Antibody Fv variants against a DUF982 domain-containing protein

The binder covers a mostly helical surface of a DUF982 domain-containing protein. One stretch offers an exposed phenylalanine among leucine, threonine and glutamate side chains. Another offers a hydrophobic patch, followed by several arginines and an aspartate.

Target sequence: MKNERWTEPVEVNLEAKGKSVVAGPFEALTLLTEGWPRTGGLSFVKARSACRAALDGRKSPEEARKCFTDAVSEMQKNPH

Starting Fv: VH: QITLKESGPTLVKPTQTLTLTCTFSGFSLTTDGLAVSWIRQPPGKALEWLASIYFTDKEAYNPSLKSRLTVTKDTSKNQVVLTMTNMDPVDTATYYCARLTFNLFDYWGQGTLVTVSS VL: DIQMTQSPSSLSTSVGDRVTITCRASQDVLVFLAWYQQKPGKAPKLLIYDAKYLQSGVASRFSGSGSGTDFTFTISSLQPEDVATYFCQQYLTHPLTFGQGTKLEIK

Folding the sequences together gives this model.
């Protein structure tokens, strides 16, 4: 399992967990699997799959970063 | 090589408290994203997740059993301990500990059969 | 809680045959479904995660497919060493829940 860092971390503010600084696919996948507020969205599914793929070496870490930032945006568009 | 092994009593009486220890090697419960979990399997029935304890010290419990379960860890000894109170014959099962990674159980102990009987 | 139901409960077939086992979730679990193998007297072993990806070191005759509520596990050509109970697990949400298992035997 590769634990490569992103060139730029992603800051995420989760209501239940507060502010997190996410440095790579491993930390991103941890957040996506532990208490992500909305699990039915397309971007959430893509991010969870892409982060796992990056850890398995099937996708680049930066591809996973893009999917993760899309999931963060999706979460923020539906704050309820 | 990643291994986990359950230890504790194989016979307990109704109302007694069960204490099981999981001793693991090949990883540390200080690594991000990891937890150690307890799962049981009554004879002829489905596996049932009981509890997990995470690298962050977060604990998670099956809501149906939460009042009876406590999970603790000693990271210096690579051990996780499950305590289950008020044992009943329906709690007779094989108890497993397993490593939890992103909600998947990637490595399991061999399991220990615990029989609850007068 | 999300209940997982497997079909069939047991299966007896011949070496070389294609084996298919299904798992149904009571609620949408997206792609967050895993398959495990448990040989008699042994610890369970993770075979497939995210519905279709093989865990490292798992033989290519094993495969999975599906999403949502209906999932399929396949052994393309049954081998003698595949005698085991197979079960699914959803991991979208807690509590983590398992199927009741499918016991696979060789005729």
């Amino acid at each position: 399992m590769k634990n490569e860092r992103w060139t730029e971390p992603v800051e995420v503010n989760l209501e239940a967990k507060g502010k997190s600084v996410v440095a790579g696919p491993f930390e991103a996948l941890t957040l996506l699997t532990e208490g992500w507020p909305r699990t039915g969205g397309l971007s959430f599914v893509k991010a969870r799959s892409a982060c796992r793929a990056a850890l398995d070496g099937r996708k680049s870490p930066e591809e996973a970063r893009k999917c993760f930032t899309d999931a963060v945006s999706e979460m923020q568009k539906n704050p309820h | 090589q990643i291994t986990l092994k359950e230890s504790g009593p194989t016979l307990v009486k109704p109302t007694q408290t069960l204490t099981l220890t999981c001793t693991f090697s090949g990883f540390s419960l200080t690594t991000d994203g990891l937890a150690v979990s307890w799962i049981r399997q009554p004879p002829g029935k489905a596996l049932e997740w009981l509890a997990s304890i995470y690298f962050t010290d977060k604990e998670a419990y099956n809501p149906s059993l939460k009042s009876r379960l406590t999970v603790t860890k000693d990271t210096s000894k690579n051990q996780v301990v499950l305590t289950m109170t008020n044992m009943d014959p329906v709690d007779t099962a094989t108890y497993y500990c397993a490593r939890l990674t992103f909600n998947l159980f990637d490595y399991w102990g061999q399991g220990t059969l615990v029989t609850v009987s007068s | 809680d999300i209940q997982m139901t497997q079909s069939p409960s047991s299966l007896s077939t011949s070496v070389g045959d294609r084996v298919t086992i299904t798992c149904r979730a009571s609620q949408d679990v997206l792609v967050f479904l895993a398959w495990y193998q448990q040989k008699p007297g042994k610890a369970p072993k993770l075979l497939i995660y995210d519905a279709k990806y093989l865990q490292s070191g798992v033989a290519s005759r094993f495969s999975g497919s599906g999403s949502g509520t209906d999932f399929t596990f396949t052994i393309s050509s049954l081998q003698p060493e595949d005698v085991a109970t197979y079960f699914c697990q959803q991991y979208l949400t807690h509590p983590l829940t398992f199927g009741q298992g499918t016991k696979l035997e060789i005729k």

Binder residues are marked HC (heavy chain) or LC (light chain), and unmarked residues belong to the target. Numbering is sequential along each chain. All structures and rankings are computed predictions, not measurements. Each candidate is made from and compared with the reference, the best design so far, which is initially the starting Fv.

1. HC D32F + HC F102Y + LC Y49K ranks far worse. In the reference, HC F102 in CDR-H3 lies against M1, F26, L29, T30 and L55, framework residue LC Y49 hydrogen-bonds to D56 and R58, and HC D32 only grazes F26. A hydroxyl may suit the largely nonpolar site poorly, and lysine brings positive charge toward arginines. The candidate cannot be placed reliably, however, so the cause is unresolved.

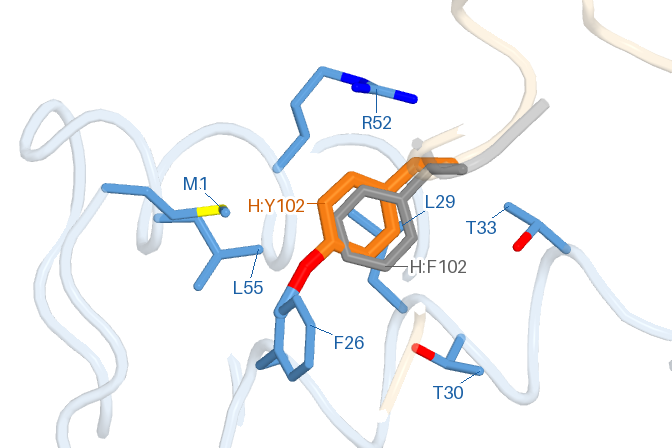
HC F102Y with M1, F26, L29, T30 and L55, showing the old side chain in gray, the new in orange and target residues in blue. The close-ups each come from a single predicted structure, whose polar contacts are dashed; the description keeps to bonds found in a majority of the models.

2. HC G33A + LC Y91T comes out far ahead in the prediction and becomes the reference. Alanine in CDR-H1 rests its methyl group on F26 and T30, which glycine hardly reaches. In CDR-L3, LC T91 keeps the backbone hydrogen bond to R48 with a much smaller side chain. Elsewhere, HC T31 gains contact with F26, LC F32 with V45 and LC L92 with F44. This comparison alone cannot divide the credit.

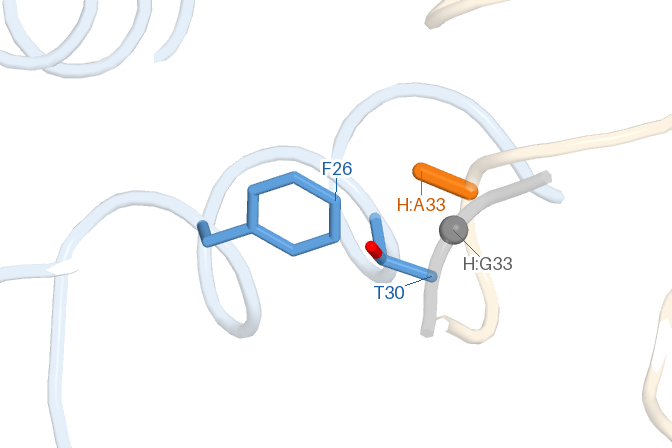
HC G33A beside target F26 and T30.

3. HC N103S + LC F32Y falls far behind. HC N103 in CDR-H3 hydrogen-bonds to the backbone of T33, whereas the shorter serine only brushes that area. In CDR-L1, tyrosine stays against R48 but trades the phenylalanine's nonpolar contact with V45 for a hydrogen bond to its backbone. Either the lost reach or the added polarity could be responsible.

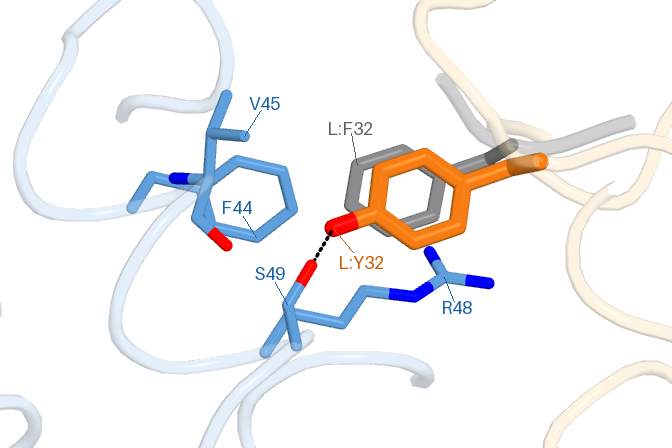
LC F32Y with target F44, V45, R48 and S49.

4. HC A33G ranks about the same, and the reference keeps alanine. Removing the methyl loosens contact with F26 and T30. HC T31 also leaves F26, HC D32 approaches the similarly charged E27, and LC T91 gains a hydrogen bond to R48. Since this reversal costs so little, LC Y91T probably supplies most of the gain in candidate 2, perhaps by letting neighbouring residues settle closer.

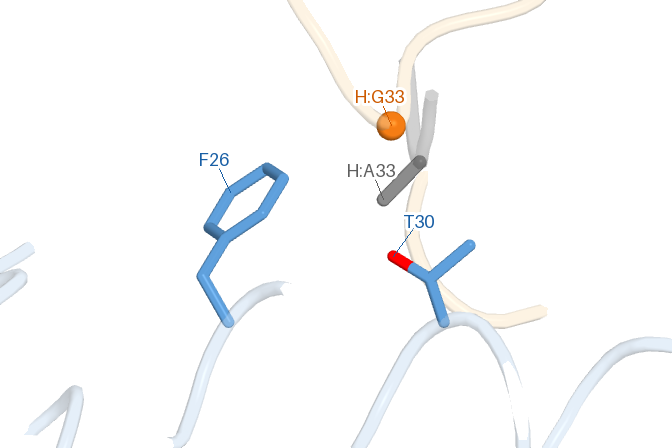
HC A33G beside target F26 and T30.

5. HC T31L comes out level with the reference and is not kept. Threonine and leucine both lean on F26 from this CDR-H1 position. The larger, more hydrophobic side chain finds no new partner, which may be why it adds nothing evident.

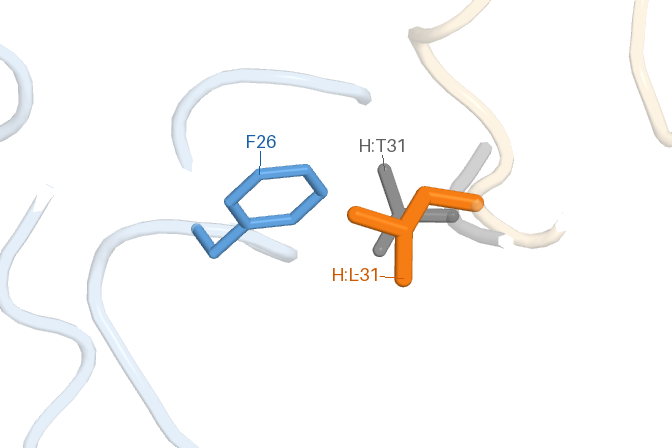
HC T31L next to target F26.

6. With HC F102V + LC Y49E, the design ranks far worse. Valine retains F26 and L29 and picks up T33, but loses M1, T30 and L55. Glutamate forms a salt bridge with R58 at the price of sitting near the negative D56. CDR-H3 gains contacts with R52, while HC T31, HC Y54 and LC L92 lose theirs with F26, E34 and F44, respectively. Reduced coverage and charge repulsion are both plausible causes.

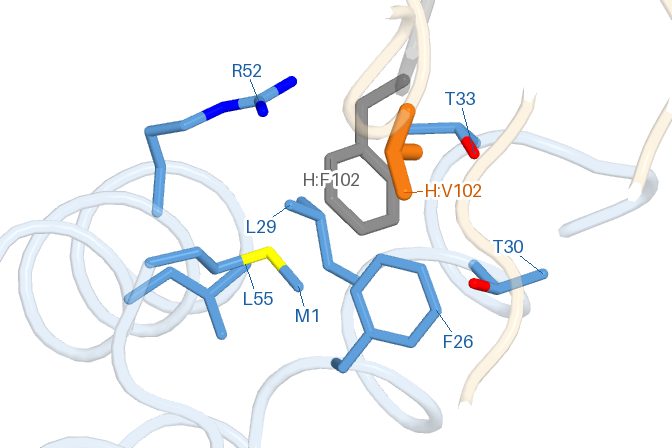
HC F102V among target M1, F26, L29, T30, T33, R52 and L55.

7. LC L30I + LC D50H ends up far behind. In the reference, LC L30 in CDR-L1 covers F44 and V45, and LC D50 in CDR-L2 sits at the fringe of R52. Isoleucine branches closer to the backbone, and histidine replaces a negative charge near arginine with a bulkier ring. The prediction gives no dependable arrangement for this complex, so contacts cannot explain the drop.

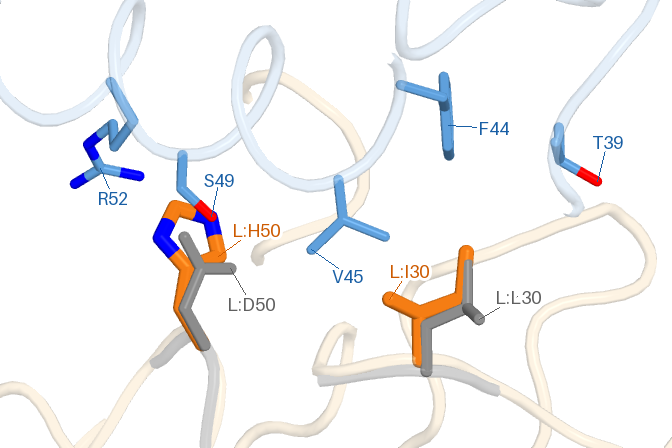
LC L30I + LC D50H laid onto the reference pose, with target T39, F44, V45, S49 and R52.

8. LC D50K + LC T91R ranks far worse. Both substitutions put positive charge where the binder faces arginines, R52 and R48 respectively. The Fv adopts a different pose, with LC K50 against F26 and LC R91 in a salt bridge with E27. Repulsion from the original site is a reasonable inference, and the new salt bridge evidently does not compensate.

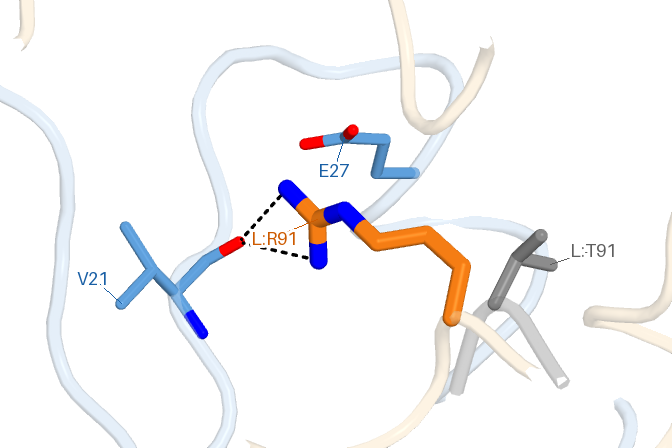
LC T91R with target V21 and E27, the old binder laid onto the new pose.

9. LC L30Y ranks better and is carried forward. Leucine touches F44 and V45, while tyrosine keeps V45, lies against G40 and hydrogen-bonds to that residue's backbone. Its length and polar tip seem suited to a spot where a hydrophobic patch meets an exposed loop. LC Y53 also takes over from LC Y49 in hydrogen-bonding to R58, and LC T91 adds a bond to R48.

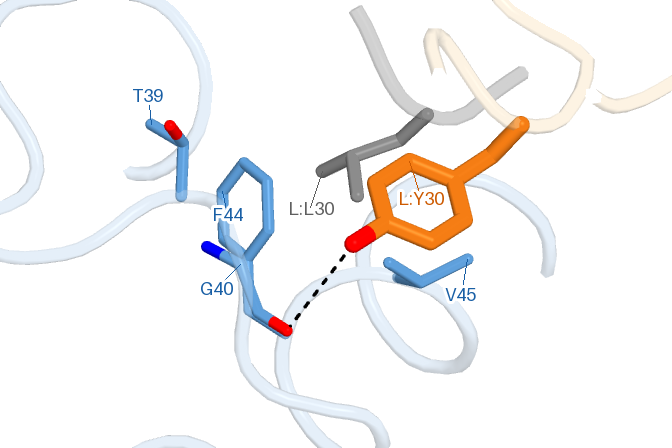
LC L30Y with target T39, G40, F44 and V45.

10. HC Y54F + HC F102H leaves the ranking essentially unchanged, so the reference stands. In CDR-H2, phenylalanine meets E34 as tyrosine does, suggesting that the hydroxyl is dispensable. Histidine gives up M1 and L55 but stays on F26, L29 and T30, adding hydrogen bonds to T30 and the backbone of F26. LC D50 also forms a salt bridge with R52. These polar gains may offset the lost hydrophobic contact.

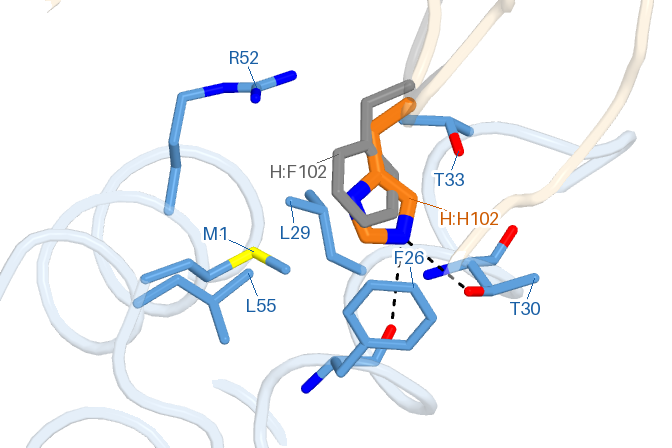
HC F102H among target M1, F26, L29, T30, R52 and L55.

11. HC D32M + HC F55W + HC T101Q comes out ahead and becomes the reference. None of the replaced residues has a consistent target contact. Methionine now lies along F26 and E27, removing a negative charge near that glutamate. Tryptophan in CDR-H2 reaches T30 and hydrogen-bonds to E34, which a phenylalanine side chain cannot do. Glutamine only skims M1 and F26. The contacts point to methionine and tryptophan, but neither is tested alone.

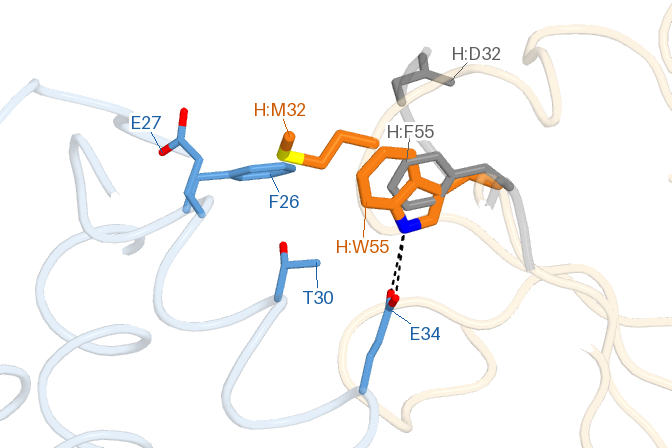
HC D32M + HC F55W with target F26, E27, T30 and E34, the old binder laid onto the new pose.

12. LC Y30F + LC Y49H + LC L92Y ranks on a par with the reference and is not adopted. Phenylalanine holds V45 but loses G40 and its hydrogen bond. Histidine preserves the contact with R52 and the bond to D56. The new tyrosine in CDR-L3 remains on T39 and adds hydrogen bonds to it. A loss and a gain along the same target loop may cancel.

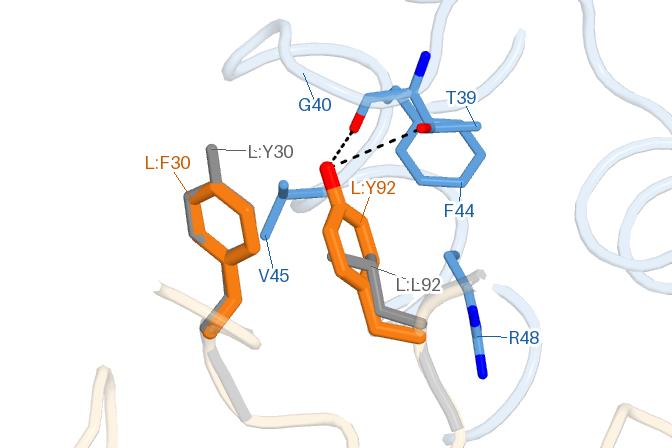
LC L92Y + LC Y30F with target T39, G40, F44, V45 and R48.

13. HC Y54R + HC F102R + LC Y53F comes out far behind. HC R54 makes a salt bridge with E34, but HC R102 loses M1, T30 and L55 and brings its charge close to R52. LC F53 in CDR-L2 still touches R58 without hydrogen-bonding to it. The pose shifts, breaking the bond from HC W55 to E34 and parting LC L92 from T39. Arginine in the nonpolar site is a likely contributor, though its effect is not isolated.

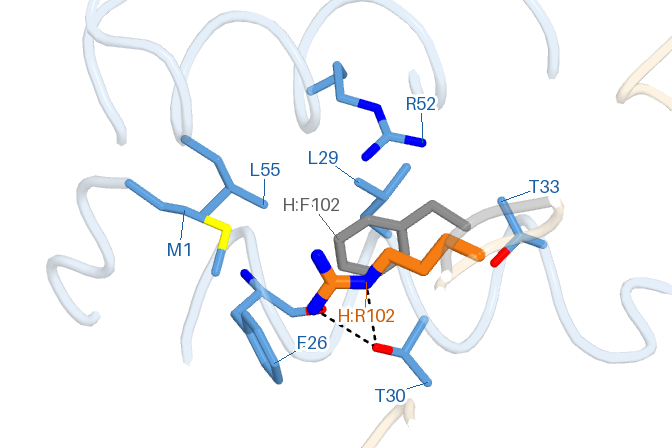
HC F102R among target M1, F26, L29, T30, R52 and L55.

14. HC Y54Q makes no clear difference to the ranking, and tyrosine stays. The aromatic ring rests on E34, whereas glutamine scarcely reaches it. That contact appears to matter little here, possibly because HC W55 also engages E34.

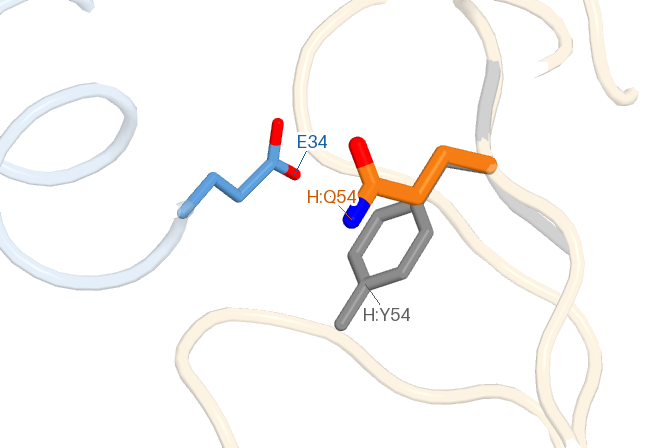
HC Y54Q beside target E34.

15. LC D50Y ranks far worse. Aspartate has only marginal contact with R52, yet its replacement gives a different pose, in which tyrosine hydrogen-bonds to R5 and E27 and lies against V21, A23 and E27. The original arrangement may need a small side chain here, a negative charge, or both. Sparse contact does not mean that a position is free to change.

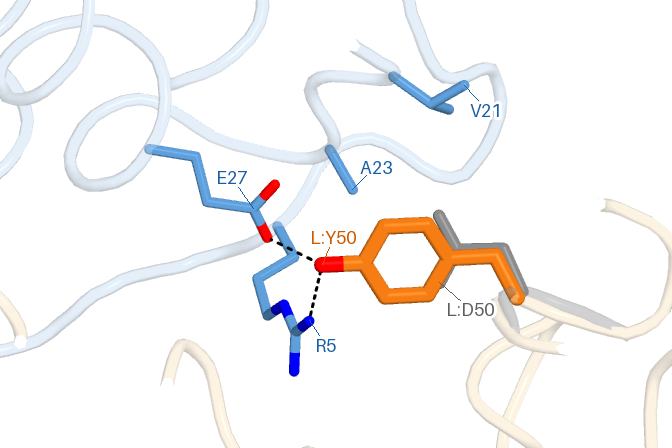
LC D50Y with target R5, V21, A23 and E27, the old binder laid onto the new pose.

The best design overall is candidate 11, which carries HC D32M + HC G33A + HC F55W + HC T101Q + LC L30Y + LC Y91T. It ranks far better than the starting Fv, and its interface is predicted with confidence.

Final Fv: VH: QITLKESGPTLVKPTQTLTLTCTFSGFSLTTMALAVSWIRQPPGKALEWLASIYWTDKEAYNPSLKSRLTVTKDTSKNQVVLTMTNMDPVDTATYYCARLQFNLFDYWGQGTLVTVSS VL: DIQMTQSPSSLSTSVGDRVTITCRASQDVYVFLAWYQQKPGKAPKLLIYDAKYLQSGVASRFSGSGSGTDFTFTISSLQPEDVATYFCQQTLTHPLTFGQGTKLEIK

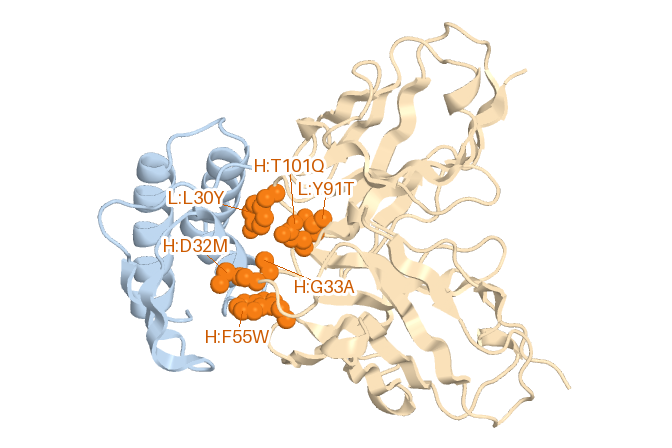
The final complex, with the target in pale blue, the binder in pale orange and side chains that differ from the start as orange spheres.

On the helix bearing F26 and T30, the predictions favor broad, uncharged coverage. A ring at HC 102 sits at its centre, with phenylalanine retained and histidine tolerated in the combination tried. Around it lie methionine at HC 32, a small residue at HC 33 and tryptophan at HC 55, which also bonds to E34. HC 31 and HC 54 appear more permissive.

Across the loop at G40 and the arginine-rich surface, the predictions favor tyrosine over leucine at LC 30 and threonine over tyrosine at LC 91. The best design also has phenylalanine at LC 32 against V45 and R48, leucine at LC 92 against T39, hydrogen-bonding rings at LC 49 and LC 53 for D56 and R58, and aspartate at LC 50.

The clearest thing to avoid is replacing LC D50, since every candidate that does so ranks far worse. On the weaker evidence of combined substitutions, the predictions also disfavor positive charge facing R48 or R52, lysine or glutamate at LC 49, tyrosine, valine or arginine at HC 102, and the pair HC N103S + LC F32Y.